Q: The target is a GIY-YIG nuclease family protein from Hyphomicrobiales, possibly just one domain of it, with this sequence: MDWSEFTAVADMKVTGDGNGIHVSITDVVSAQLTETVYVWLDGSGNALRIGTSKPKVSKRLLQYNRYINKALAGLGGGTPLWEANAWLDLVREQTLTAVVHQPPEIATVAGMVRPHLDIERLLIQQLNPRLNRSRR

The starting binder is a nanobody, numbered sequentially along its chain: QVQLQESGGGLVQAGGSLRLSCAASGRDISTFDMAWFRQTPGKEREFVAAIIRSTGKLLYADSVKGRLTISRGNAKNTVSLQMNVLKPDDTAVYYCAAVESTPRYSTFYWGQGTQVTVSS

Modelled complex:
Amino acid sequence: MDWSEFTAVADMKVTGDGNGIHVSITDVVSAQLTETVYVWLDGSGNALRIGTSKPKVSKRLLQYNRYINKALAGLGGGTPLWEANAWLDLVREQTLTAVVHQPPEIATVAGMVRPHLDIERLLIQQLNPRLNRSRR
Amino acid sequence: QVQLQESGGGLVQAGGSLRLSCAASGRDISTFDMAWFRQTPGKEREFVAAIIRSTGKLLYADSVKGRLTISRGNAKNTVSLQMNVLKPDDTAVYYCAAVESTPRYSTFYWGQGTQVTVSS
């Protein structure tokens, strides 16, 4: 996949004790973008997870800290334990990079729309990332 | 390879206005996301405003929305920050930044900063 229209915005690393994950923003300007598609990439550039954010993408990406670590600690949350462990295993081996794209607006009969949701759906269909299997 | 120089800082009373300018040399600012940050002693630099190169979209920190306006002058290779209804909390060193972004990383080029002081 050619990621040239995407910009690196965050990384995910293992915590110092080895038992959690930590997401840090690496581009505070791109982090402010709204109505975006983001992709978590492994160290080789393979897509692990594709998502969207209507609000600032940094808000969405930083939620990974809370939800994954809460699940790893046995405190529940929105992330299943199998997924939280998959994230942890990955960051124990490598730093993961989030990349972001804000698509241009397009005209529709209902007005201007930014098609970040459609782009997400198409990219998931094309790439089938292993951490996008949570509902289907 | 791009060099940035801020100007326009100074002392202003609360409620007043000030316009900061950032002159870029070495490269065309159209190739960067352009941004303003500010820093008070003992704190990290705080995002203020940006212009995204690809779309021209303007971004603002919540704390400055409606009071500060970023703009660019392509012919002069400059970026400006119009600052209205200034508050003592706006007192800081203001930095211009040019951000060169790739899918692998982003590189920030910083100016030297200009002091803004807002008295009560």

Where do they meet?

A: The site includes the target's helical Val28, Val29 and Gln32, with Asp27 and Leu33 in adjoining loops, the stretch from Trp3 to Ala8, and Gln102 and Arg114. The binder's framework residues Phe37 and Phe47 rest against the helix, CDR2 reaches Leu33 and Gln102, and CDR3 covers Trp3, Thr7, Ala8 and Asp27 through Val29. All structures and binding changes here are computed predictions, unconfirmed by measurement.

Q: What does Lys57→Thr do in the binder's CDR2?

A: It is predicted to strengthen binding, and the variant becomes the current lead. Lys57 lies against the target's Gln102, but its positive charge sits near Arg114. The short, neutral threonine hydrogen-bonds to Gln102 instead, so it probably helps by adding a polar contact while removing a repulsion.

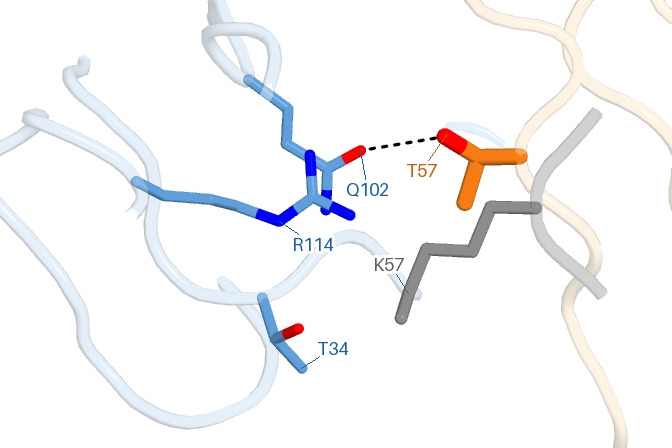
Lys57→Thr beside Thr34, Gln102 and Arg114, with the old side chain gray, the new one orange and target residues blue. Here and below, any dashes link polar atoms that lie close in one sampled model; the discussion ignores those that don't recur across predictions.

Q: How about Thr57→Tyr/Leu59→Arg, both in CDR2?

A: This variant is predicted to bind much more weakly, and no reliable complex emerges. In the current lead, Thr57 bonds to the target's Gln102 and Leu59 rests on Gln32. A bulky ring and a long, charged chain could each disturb that fit, but their effects cannot be separated.

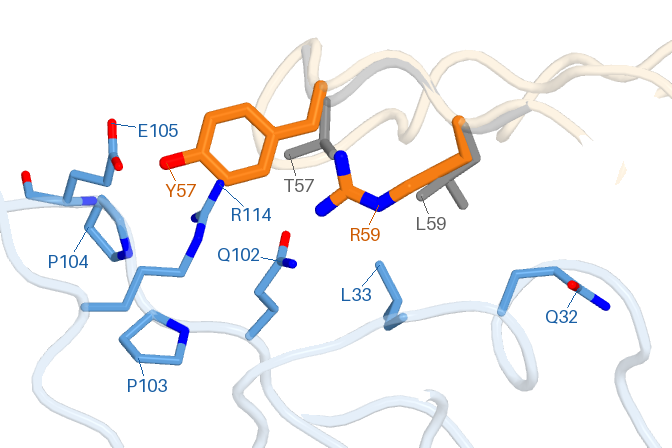
Thr57→Tyr/Leu59→Arg laid onto the earlier design's pose, near the target's Gln32, Leu33, Gln102 and Arg114.

Q: And Thr57→Lys/Thr102→Ser, which reaches into CDR3?

A: The pair is predicted to weaken binding. Lysine gives up the hydrogen bond to the target's Gln102 and returns a positive charge to the vicinity of Arg114. The binder's Ser102 keeps threonine's backbone hydrogen bond with the target's Ala8. Given the earlier comparison at position 57 alone, lysine is the likelier cause.

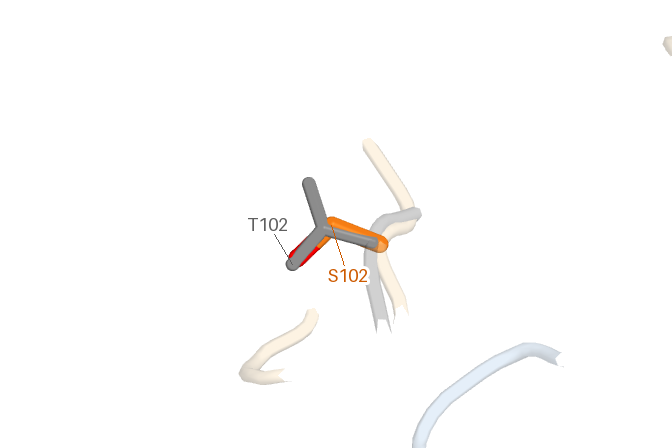
Thr102→Ser, with no target residue close enough to be drawn.

Q: What happens with Thr57→Lys/Leu59→Met?

A: It is predicted to be very damaging. Lys57 again sits near the target's Arg114 without bonding to Gln102. Met59 spreads beyond Gln32 to touch Val29 and Leu33, yet that broader contact does not rescue the variant. The larger loss hints that flexible methionine fits less well than leucine, though the contacts do not show why.

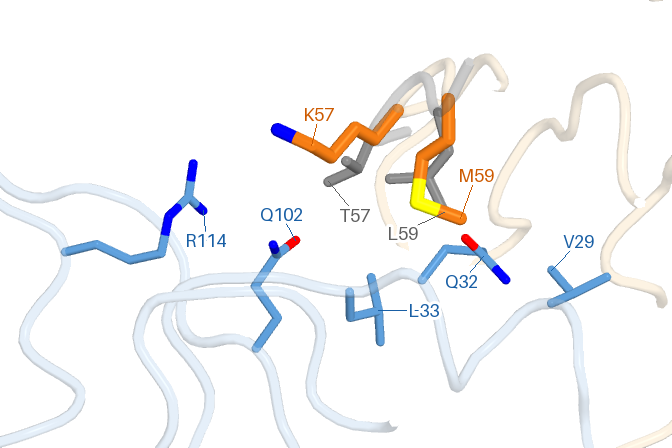
Thr57→Lys/Leu59→Met with the target's Val29, Gln32, Leu33, Gln102 and Arg114.

Q: What about Asp33→Pro/Ala35→Tyr/Thr102→His/Pro103→Tyr, across CDR1 and CDR3?

A: Binding is predicted to weaken sharply, with no dependable docked arrangement. Removing the binder's Asp33 takes a like charge away from the target's Asp27, which could help. But Ala35, which grazes Val29, becomes far larger, and rings replace both Thr102, bonded to Ala8, and Pro103, which lies on Trp3. Crowding or a reshaped CDR3 is plausible.

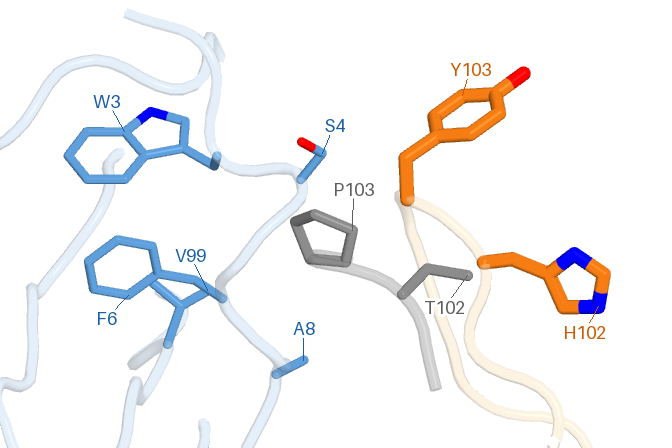
Thr102→His/Pro103→Tyr laid onto the earlier design's pose, near the target's Trp3, Phe6 and Ala8.

Q: How does Ala50→Ile/Leu59→Thr/Val99→His/Thr102→Ile fare in CDR2 and CDR3?

A: It is predicted to bind far more weakly, and its placement is uncertain. The binder's Ala50 and Val99 only brush the target's Val29, and Val99 also Asp27, but light contact need not mean room for larger side chains. The residues meeting Gln32 and Ala8 change too, so no single mutation can be blamed.

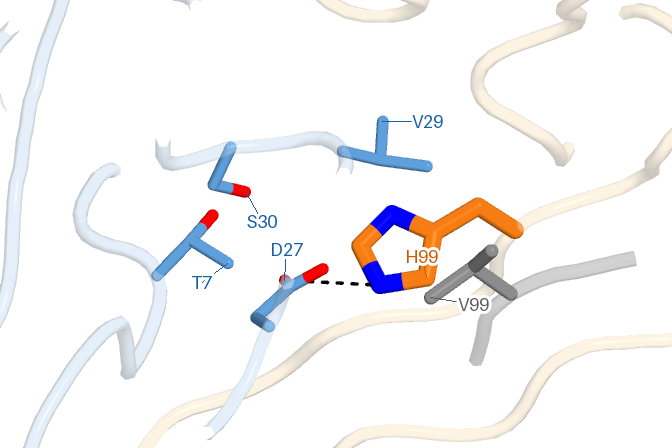
Val99→His with the target's Thr7, Asp27, Val29 and Ser30.

Q: What does Phe108→Leu do by itself in CDR3?

A: This mutation is predicted to be severely damaging. The phenylalanine ring spans the target's Asp27, Val28 and Val29, whereas leucine reaches only Val28. The binder's Asp33 and Val99 pick up some packing, but Phe37 leaves Val29, and the hydrogen bonds from Thr57 to Gln102 and Ser106 to Asp27 disappear. A broad ring here seems to seat the whole interface.

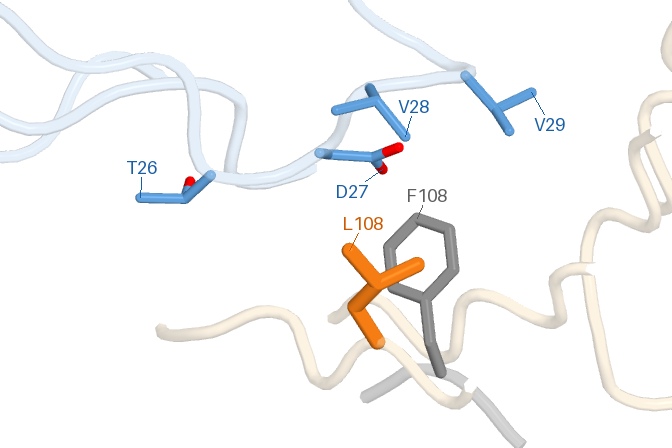
Phe108→Leu against the target's Thr26, Asp27, Val28 and Val29.

Q: And Ser54→Arg/Phe108→Tyr, in CDR2 and CDR3?

A: Together they are predicted to be advantageous, and this becomes the current lead, retaining Thr57. Ser54 has no lasting contact, while arginine reaches the target's Glu5, lying against it in a salt bridge, and hydrogen-bonds to the backbone of Ser4. Tyr108 keeps a ring on Asp27 and Val29 and adds hydrogen bonds to Asp27 and the backbone of Val28 and Val29. The binder's Phe47 also gains contact with Val29. Both mutations suit their surroundings, but neither is tested alone.

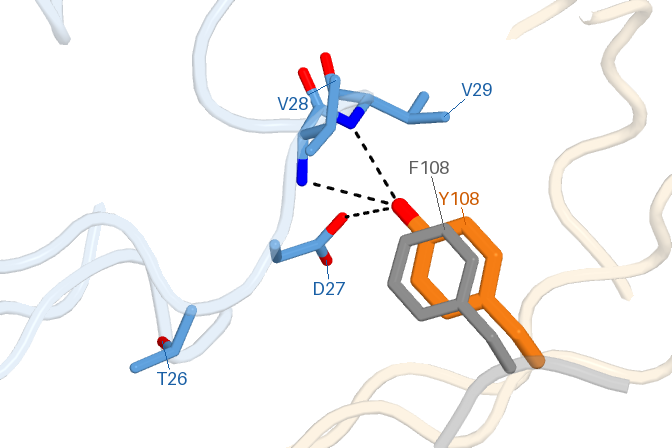
Phe108→Tyr against the target's Thr26, Asp27, Val28 and Val29.

Q: What comes of Thr102→Leu/Pro103→Met in CDR3?

A: They are predicted to weaken binding greatly. Met103 still touches the target's Trp3, but Leu102 loses the backbone hydrogen bond with Ala8 and merely skims that stretch. The binder's Thr55 gains a bond to Gln102, while Ser101 and Ser106 lose contacts with Asp27 and Tyr108 loses its bond to Val28. Leucine's bulk or the loss of proline's rigidity may shift the loop.

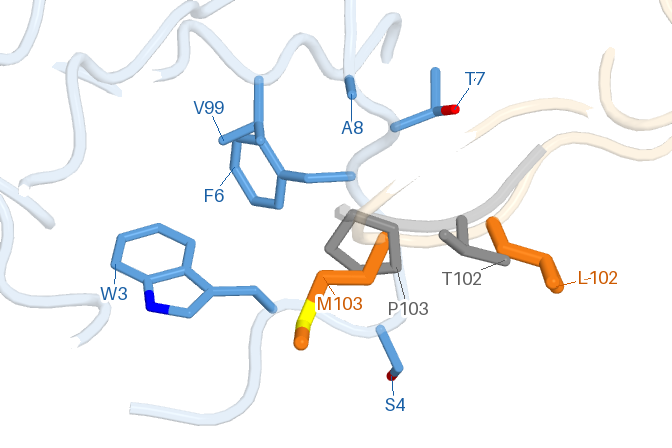
Thr102→Leu/Pro103→Met near the target's Trp3, Phe6, Thr7 and Ala8.

Q: What about Arg54→Leu/Thr55→Ile in CDR2?

A: The variant is predicted to bind more weakly. Leucine cannot replace arginine's salt bridge to the target's Glu5 or its bond to Ser4, and finds no stable partner. Ile55 settles against Pro104, which threonine only grazes. That hydrophobic contact apparently fails to repay the lost polar ones.

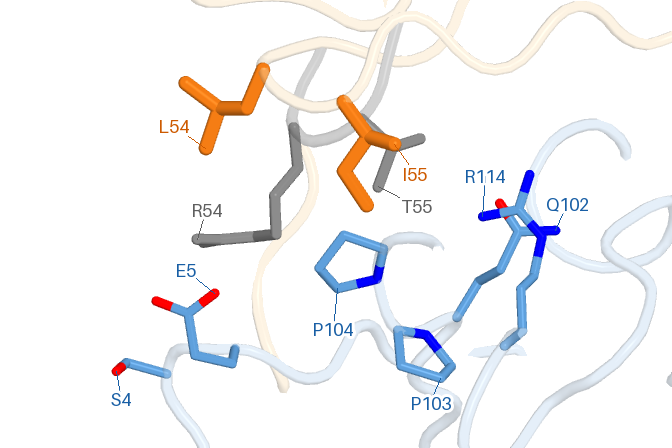
Arg54→Leu/Thr55→Ile with the target's Ser4, Glu5, Gln102 and Pro104.

Q: How does Ser101→Arg turn out in CDR3?

A: It is predicted to be damaging. Serine touches the target's Thr7 and hydrogen-bonds to Asp27; arginine forms a salt bridge with Asp27 and bonds to Ser30. However, the Thr7 contact goes, as do the binder's Thr102 backbone bond with Ala8 and Arg54's packing on Glu5 and bond to Ser4. Accommodating the long side chain seems to cost more than the salt bridge returns.

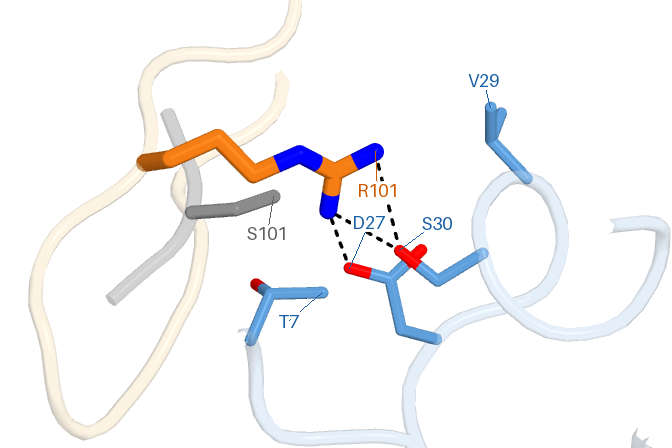
Ser101→Arg with the target's Thr7, Asp27, Val29 and Ser30.

Q: And Ser106→Leu/Tyr108→Phe, also in CDR3?

A: Much weaker binding is predicted, without a trustworthy model of the complex. Both mutations remove hydroxyls from residues that hydrogen-bond to the target's Asp27, potentially leaving its charge among nonpolar groups. Phenylalanine serves at 108 in earlier leads, which casts suspicion on Leu106 or the combination.

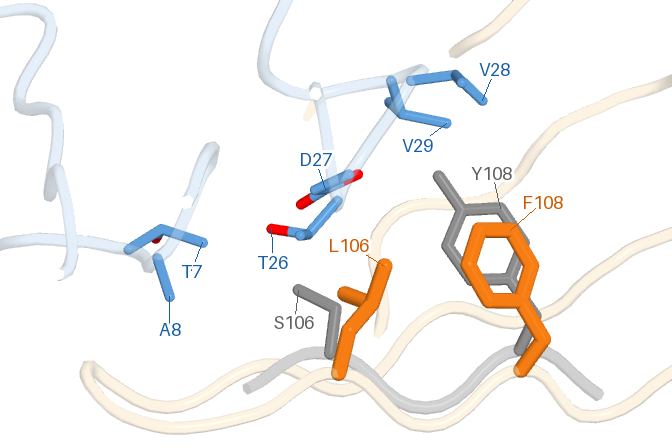
Ser106→Leu/Tyr108→Phe near the target's Thr7, Asp27, Val28 and Val29.

Q: What does Thr57→Ser/Leu59→Tyr/Thr102→Met/Tyr108→Val do across CDR2 and CDR3?

A: The set is predicted to be highly damaging, and no convincing binding mode appears. It alters the residues meeting the target's Gln102, Gln32, Ala8 and Asp27 all at once. Losing the ring at 108 is a reasonable suspect, given the leucine result there, but the other mutations may contribute.

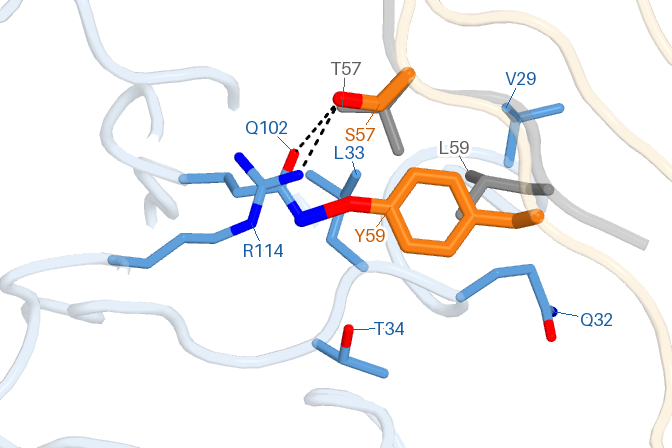
Thr57→Ser/Leu59→Tyr with the target's Gln32, Leu33, Gln102 and Arg114.

Q: How about Thr31→Glu/Ser101→Pro/Thr102→Ser/Tyr105→Gly, in CDR1 and CDR3?

A: This variant is predicted to bind more tightly and takes over as the current lead. Pro101 stays on the target's Thr7 while giving up the hydrogen bond to Asp27, and Ser102 preserves the backbone bond with Ala8. Position 31 has no steady partner before or after, and 105 still only brushes Ala8. Elsewhere, the binder's Phe47 gains contact with Val28, Thr55 bonds to Gln102 and Thr57 packs against it, while Ser106 eases off Asp27. Proline and glycine may favor a loop shape that seats the binder better, though no mutation can be credited individually.

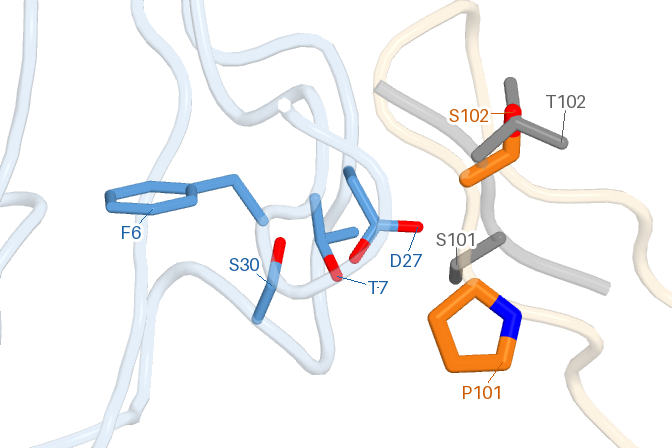
Ser101→Pro/Thr102→Ser near the target's Phe6, Thr7, Asp27 and Ser30.

Q: What happens with Leu59→Phe/Ser106→Tyr, in CDR2 and CDR3?

A: They are predicted to weaken binding drastically, leaving the binder's position unresolved. Leu59 rests on the target's Gln32, and Ser106 now lightly touches Thr7 and Asp27. An aromatic ring may be too large for either space.

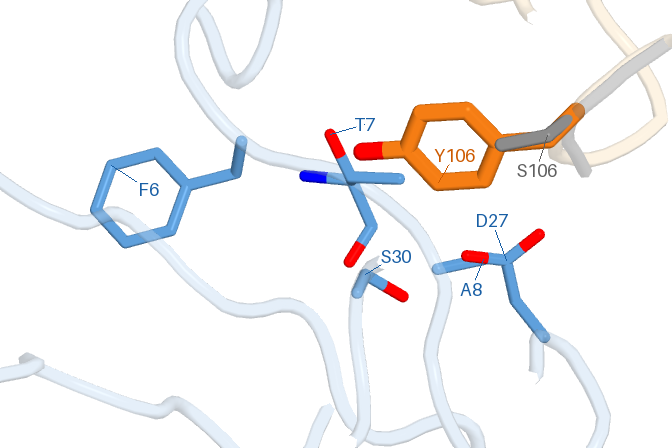
Ser106→Tyr laid onto the earlier design's pose, near the target's Phe6, Thr7, Ala8 and Asp27.

Q: And Ala35→Leu/Leu59→His/Ser102→Thr/Gly105→Glu, spanning the CDRs?

A: This variant is predicted to bind much more weakly, again with no reliable complex. Threonine at 102 bonds to the target's Ala8 in earlier leads, making it a less likely cause. Added bulk near Val29, a polar ring at Gln32 or a charge replacing flexible glycine near Ala8 could each be responsible.

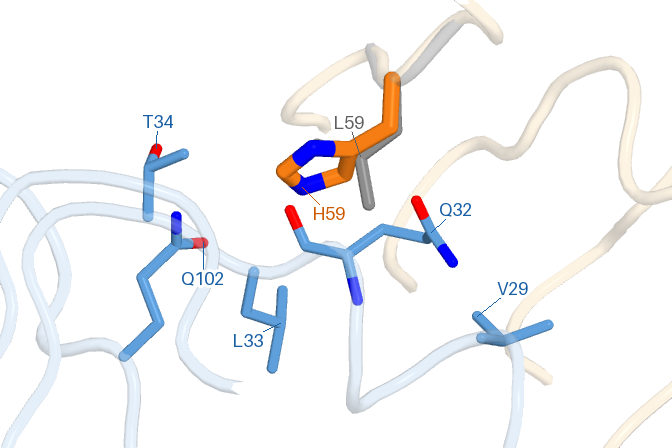
Leu59→His laid onto the earlier design's pose, near the target's Val29, Gln32 and Leu33.

Q: Which design comes out best overall?

A: The one carrying Thr31→Glu/Ser54→Arg/Lys57→Thr/Ser101→Pro/Thr102→Ser/Tyr105→Gly/Phe108→Tyr. It is predicted to bind far more tightly than the start, with a confidently modelled interface. Its sequence is: QVQLQESGGGLVQAGGSLRLSCAASGRDISEFDMAWFRQTPGKEREFVAAIIRRTGTLLYADSVKGRLTISRGNAKNTVSLQMNVLKPDDTAVYYCAAVEPSPRGSTYYWGQGTQVTVSS

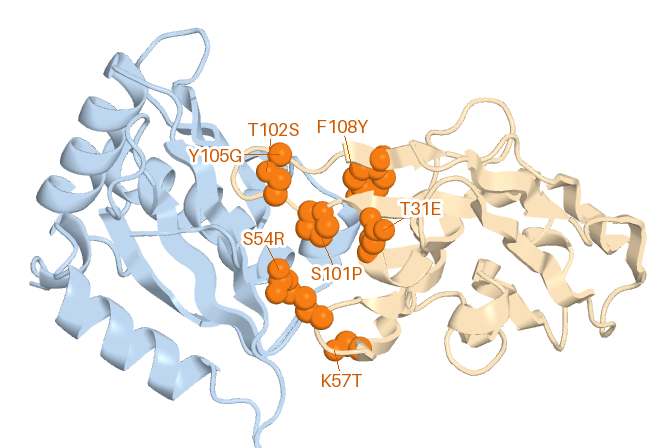
The whole final complex, with the target pale blue, the binder pale orange and side chains that differ from the start as orange spheres.

Q: What does this target want from a binder?

A: The predictions favor aromatic cover for the target's Val28 and Val29, supplied by the binder's Phe37, Phe47 and a ring at 108, where tyrosine also hydrogen-bonds to Asp27. In CDR2 they favor Arg54 opposite Glu5, small hydroxyl-bearing residues at 55 and 57 for Gln102, Ile52 on Leu33 and Leu59 on Gln32. Every variant replacing Leu59 fares much worse, although none changes it alone. In CDR3 they favor compact residues: proline at 101 on Thr7, serine or threonine at 102 with its backbone bonded to Ala8, and Pro103 on Trp3.

They disfavor lysine at 57 near the target's Arg114, arginine at 101 and loss of the ring at 108. Extra bulk at binder positions 35, 50, 99, 102 and 106 also looks risky, though that evidence comes only from combined mutations.